# Editing a nanobody against a Vibrio DUF2513 protein

The target is a DUF2513 domain-containing protein from Vibrio, possibly a single domain of it.

Target sequence: MKRDMALIRRLLLSIEKHPDRISGFNFENYKPEDINYHVALLIDAGLLEGDYVRSHSSSSMAPARFVITSMTWAGHEFLDNLRQEDVWNVIKTKFKDDSVATVIAVAKDLAANFAKKKLKGLMDENEP

Starting nanobody (VHH): EVQLVESGGGLVQAGGSLRLSCVASGIPSFKETNAWYRQPPGNERDWVATIEPEASMYADSVKGRFTVSRDNAKNTLYLQMNSLEPEDTATYYCWDDGSKIWGQGTLVTVSS

The site on the target comprises helix residues R10, S14 and K17, strand residues R21 to N26 and V67, and loop residues H18 to D20, F27 and E28. Numbering is sequential along each chain and follows no antibody scheme. All structures and changes in binding here are computed, and none is measured.

Each mutant is made from the best nanobody so far, the working design, and compared with it. Initially this is the starting nanobody, which has no reliably modelled position on the target.

## The binder's CDR2

The first mutant combines Y58L/A59L, at two CDR2 positions with no known contacts. Predicted affinity falls. The binder still cannot be placed with confidence, and the effects of the two leucines cannot be separated.

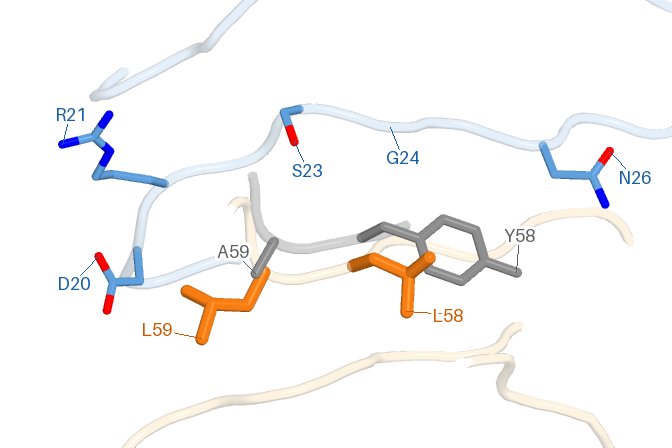
Y58L/A59L near target D20, R21, S23, G24 and N26, with old side chains gray, new ones orange and target residues blue. Here and below, any dashes link polar atoms that lie close in one sampled model; the text follows the consensus of the predictions, so the two can differ.

S56G removes the side chain of a serine whose partners are likewise unknown. The result is a fall in predicted affinity, again without a dependable pose. Glycine may make CDR2 too flexible, but there are no contacts to support that reading.

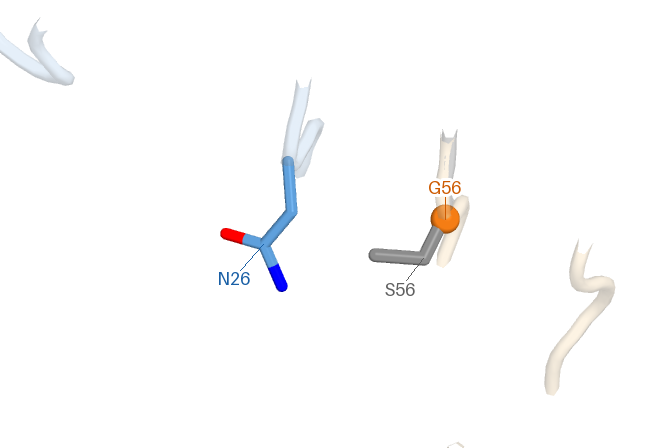
S56G beside target N26.

E52R/Y58H reverses one charge and shrinks an aromatic ring, neither of which has an assigned partner. Predicted affinity falls for the pair. The complex stays uncertain, and either edit could be responsible.

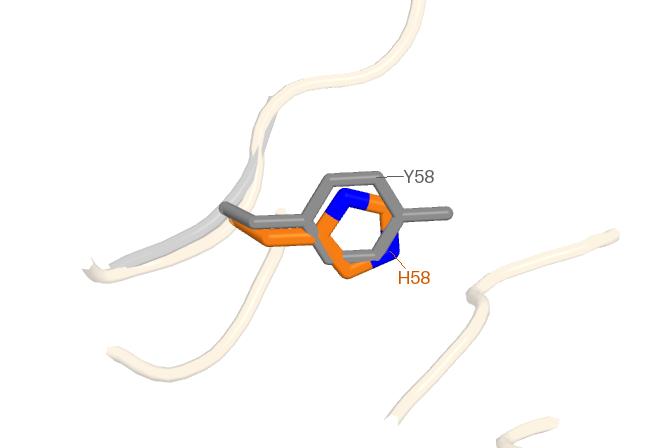
Y58H, with the old binder laid onto the new pose and no target residue near enough to draw.

A59L now comes alone, enlarging an alanine with no established contacts. Predicted affinity drops, so the starting sequence remains the working design. Leucine at 59 is unfavorable by itself, though no trustworthy pose shows why.

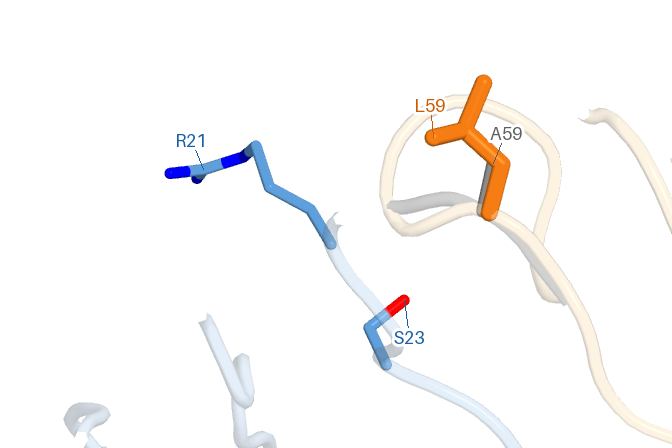
A59L with target R21 and S23.

Y58W exchanges the still unplaced tyrosine for a larger aromatic residue. Predicted affinity rises, and this mutant becomes the working design. A defined pose appears, in which binder W58 forms backbone-to-backbone hydrogen bonds with target S23 and G24 and lies against S23, G24 and F25. The pattern resembles the pairing of two strands. Target G24 has no side chain, which probably leaves a flat surface for the broad indole ring to cover.

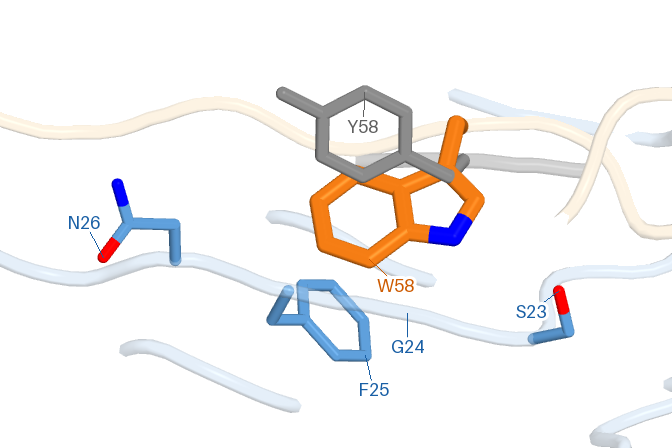
Y58W alongside target S23, G24, F25 and N26.

## The target strand and the neighboring helix

M57E puts a charge in place of a methionine that rests against target S14, H18 and F25. Predicted affinity falls sharply, and the pose becomes unreliable. A carboxylate between helix and strand would probably give up its water without enough compensation.

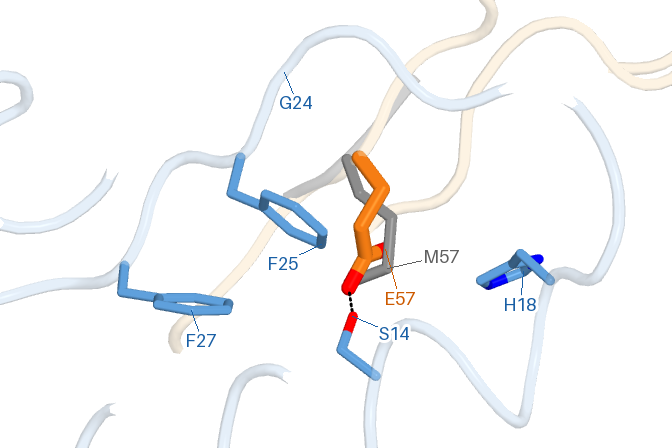
M57E among target S14, H18, G24, F25 and F27.

S56D alters a serine whose backbone hydrogen-bonds to that of target N26. The fall in predicted affinity is large, and the binder loses its defined placement. Aspartate is a poor strand former and may disturb the pairing. It also adds negative charge close to binder E52 and E54.

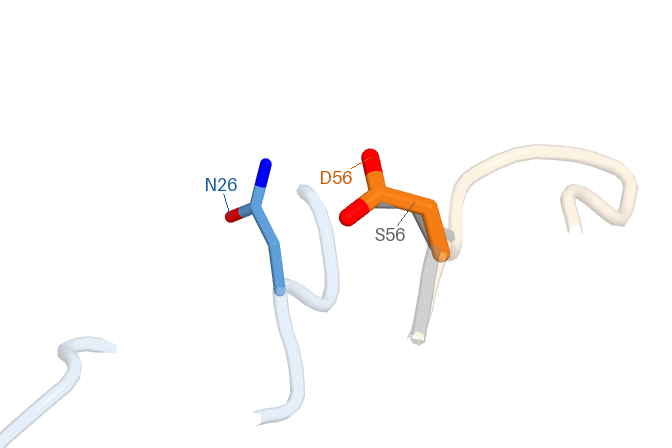
S56D next to target N26.

M57F offers an aromatic ring to the methionine's neighbors, target S14, H18 and F25. Predicted affinity drops steeply, leaving no credible pose. Hydrophobic character alone seems insufficient, perhaps because a rigid ring cannot fit where a flexible chain does.

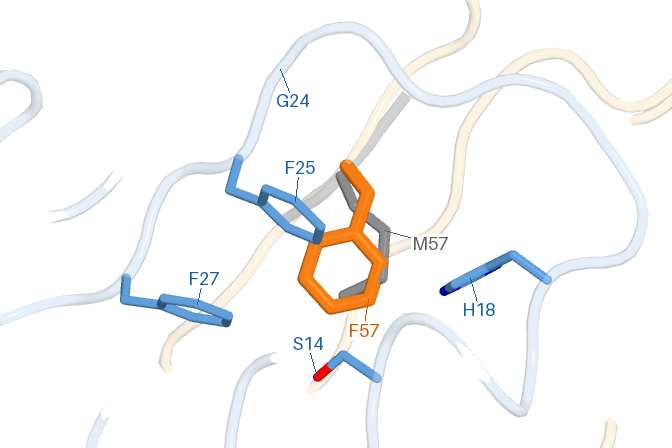
M57F with target S14, H18, F25 and F27.

A59W places the largest side chain where alanine only grazes target R21 and S23. Predicted affinity falls a long way, and the complex can no longer be modelled with confidence. Together with A59L, this suggests that the light contact does not mean there is room to fill.

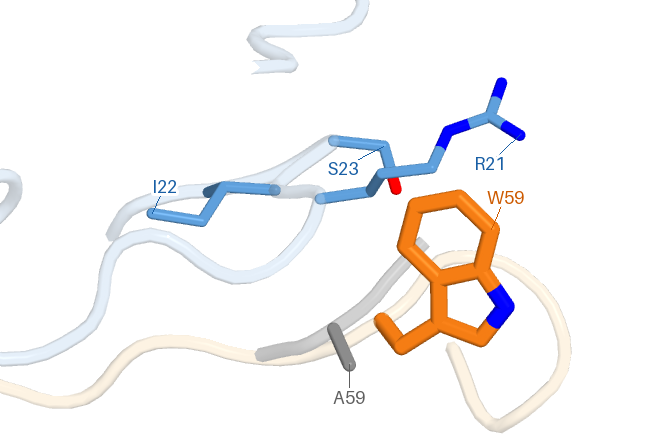
A59W near target R21, I22 and S23.

M57N tries a short, neutral amide in place of the methionine lying on target S14, H18 and F25. A large fall in predicted affinity follows, with no settled pose. Since asparagine fares badly without any charge, lost nonpolar contact is a likely cost in both this mutant and M57E.

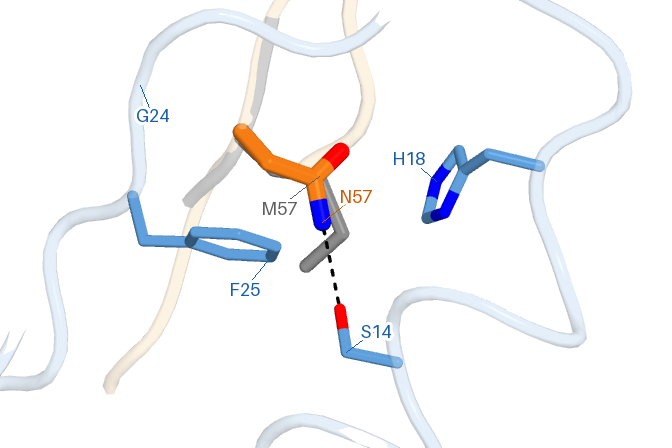
M57N amid target S14, H18, G24 and F25.

W58V substitutes a small branched residue for the tryptophan that pairs with target S23 and G24 and also touches F25. Predicted affinity falls heavily, and the binder's position is again uncertain. Valine generally suits strands, so the backbone pairing appears to need support from the large ring.

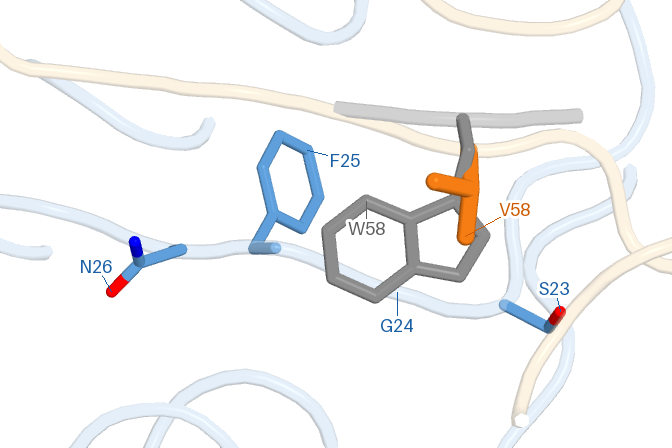
W58V beside target S23 to N26.

M57I gives a branched aliphatic side chain to the position touching target S14, H18 and F25. Predicted affinity rises, and the edit joins Y58W in the working design. Binder I57 keeps target F25 and trades S14 and H18 for I22, while binder K63 loses contact with target S23. Isoleucine probably fits this nonpolar patch better than the other residues tried, and its branching favors an extended backbone.

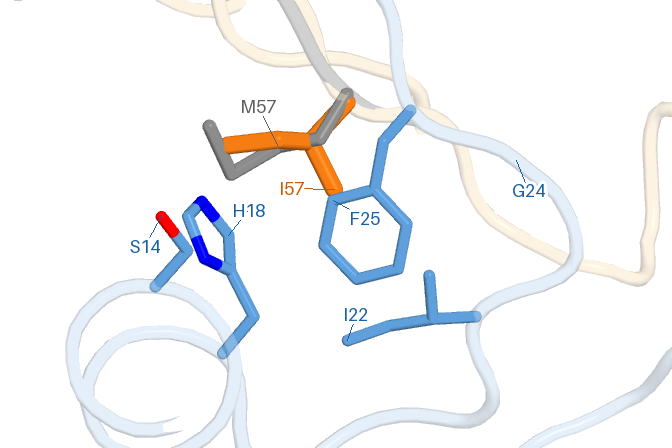
M57I with target S14, H18, I22, G24 and F25.

## Around target N26 and E28

S56P introduces proline where serine pairs with the backbone of target N26. Predicted affinity falls sharply. Proline has no amide hydrogen to donate, which likely explains why the hydrogen bond disappears and only a marginal contact remains. The pose shifts, bringing binder T33 against target K17 and binder Y37 against target H18 and P19. Binder E52 loses its salt bridge to target K17, and binder E54 loses its backbone bond to target E28, along with the close approach of their like charges.

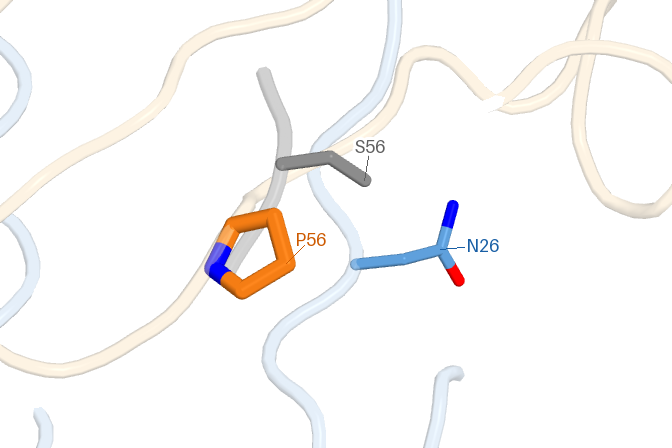
S56P and target N26.

S56R gives the same backbone-paired serine position a long, positive side chain. Predicted affinity goes down, although the bond to target N26 survives and binder K63 regains target S23. The contacts do not explain the loss.

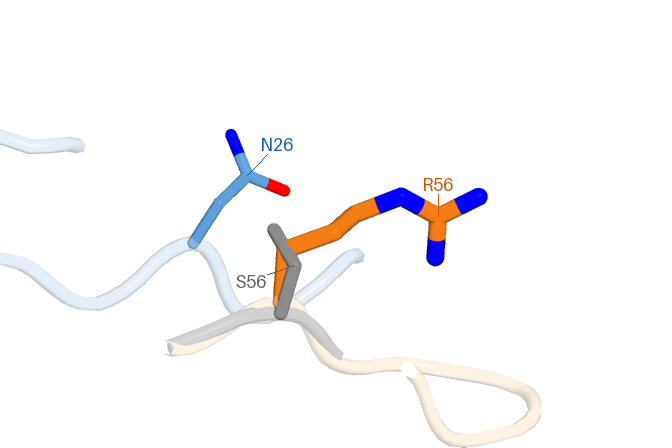
S56R close to target N26.

E54D/S56T shortens an acid and adds a methyl branch to the serine paired with target N26. Binder E54 has a backbone bond to target E28 but also lies against it, putting two negative charges together. Predicted affinity rises, and both edits are carried forward. Both backbone bonds persist, while binder D54 sheds the like-charge contact and forms a salt bridge with target R10. Better charge pairing and threonine's preference for strands are both plausible causes, and neither edit is tested alone.

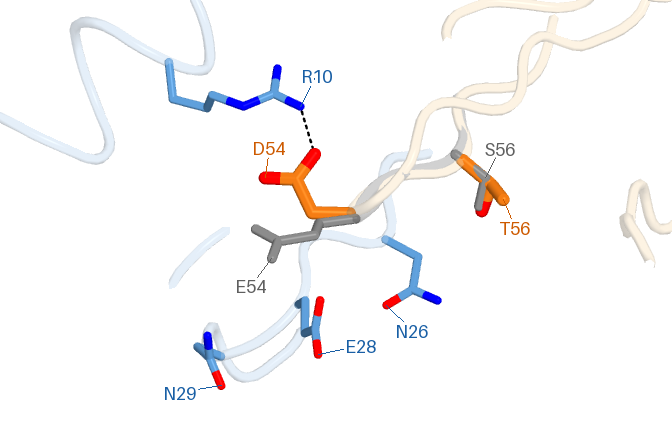
E54D/S56T with target R10, N26, E28 and N29.

## Along the strand and beside target H18

W58Y restores the original tyrosine where tryptophan now covers target G24, F25 and N26 and pairs with S23 and G24. Predicted affinity falls, so tryptophan stays. Tyrosine keeps the backbone bonds but loses the packing. New hydrogen bonds from binder T56 to target N26 and binder D60 to target S23 do not make up the difference, which points again to the value of the indole's surface.

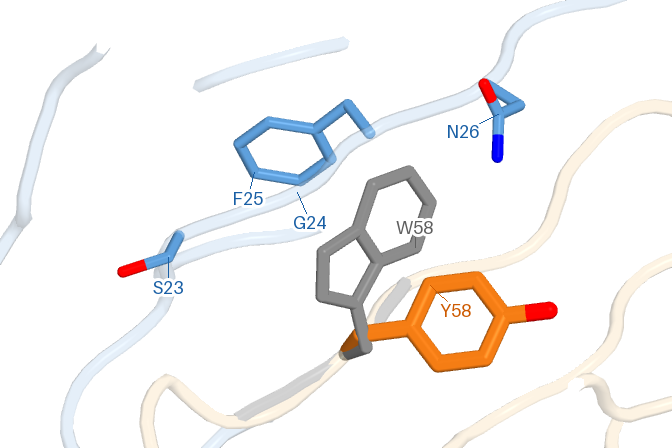
W58Y alongside target S23, G24, F25 and N26.

A55Y enlarges an alanine that touches target F27. Predicted affinity rises, and the working design takes the edit. Binder Y55 retains target F27, reaches S14 and H18, and hydrogen-bonds to H18, probably covering surface that alanine leaves open. Its neighbors adjust too, and may contribute. Binder E52 replaces binder T50 as a hydrogen-bond partner of target H18, binder W47 moves from target H18 to P19, and binder D60 no longer rests on target S23.

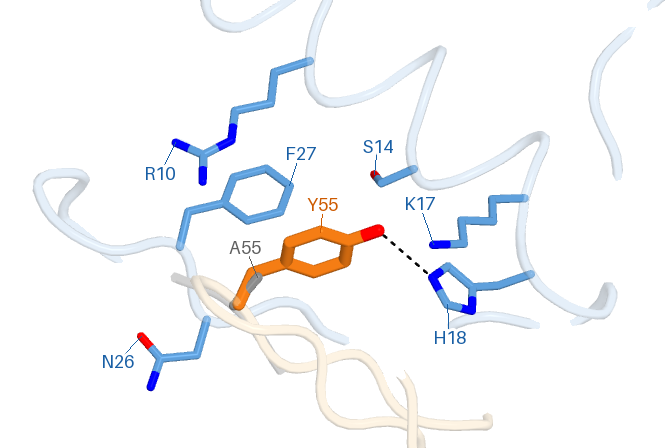
A55Y among target R10, S14, K17, H18, N26 and F27.

A59G removes the methyl group from an alanine that now makes a backbone hydrogen bond to target S23. The mutant shows a rise in predicted affinity and is kept. The bond is unchanged, so the contacts offer no direct explanation. Glycine may ease crowding or relax the backbone, consistent with the losses for leucine and tryptophan here.

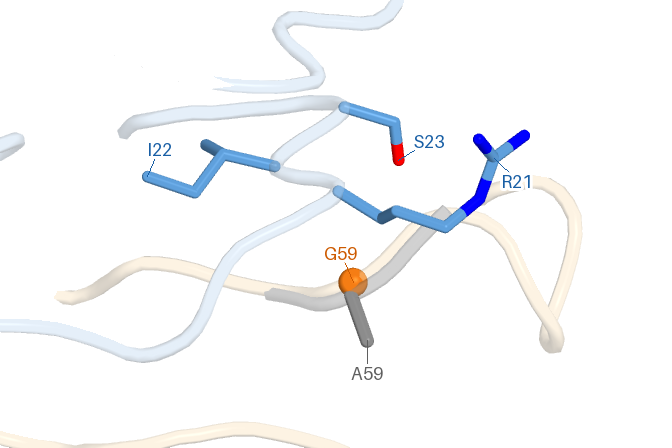
A59G beside target R21, I22 and S23.

## The whole interface

The best design carries E54D/A55Y/S56T/M57I/Y58W/A59G. Its predicted affinity is far above that of the starting nanobody, and its interface is modelled with confidence.

Final sequence: EVQLVESGGGLVQAGGSLRLSCVASGIPSFKETNAWYRQPPGNERDWVATIEPDYTIWGDSVKGRFTVSRDNAKNTLYLQMNSLEPEDTATYYCWDDGSKIWGQGTLVTVSS

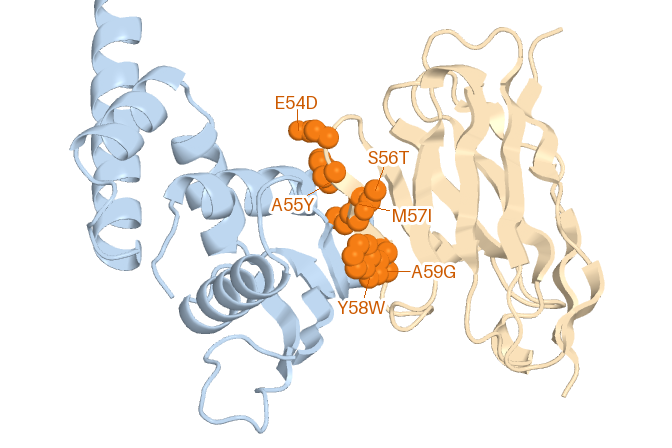
The final complex, with the target pale blue, the binder pale orange and side chains that differ from the start as orange spheres.

The predictions favor a binder whose CDR2 runs along the target strand, backbone to backbone. Binder T56 pairs with target N26, binder W58 with target S23 and G24, and binder framework residue D60 with target R21.

Along that stretch, they favor tryptophan at 58 to cover target G24 to N26, isoleucine at 57 against target H18, I22 and F25, and tyrosine at 55 against target S14, H18 and F27. Glycine does best at 59. Threonine is accommodated at 56, though its benefit cannot be separated from that of aspartate at 54.

Around this core, binder acids E52, D54 and D60 form salt bridges with target K17, R10 and R21, respectively, and binder framework residue W47 lies on target P19 and I22.

The predictions argue against acidic, polar or aromatic residues at binder position 57, smaller side chains at 58 and bulk at 59. At 56, proline and aspartate are especially costly, and glycine and arginine are also disfavored.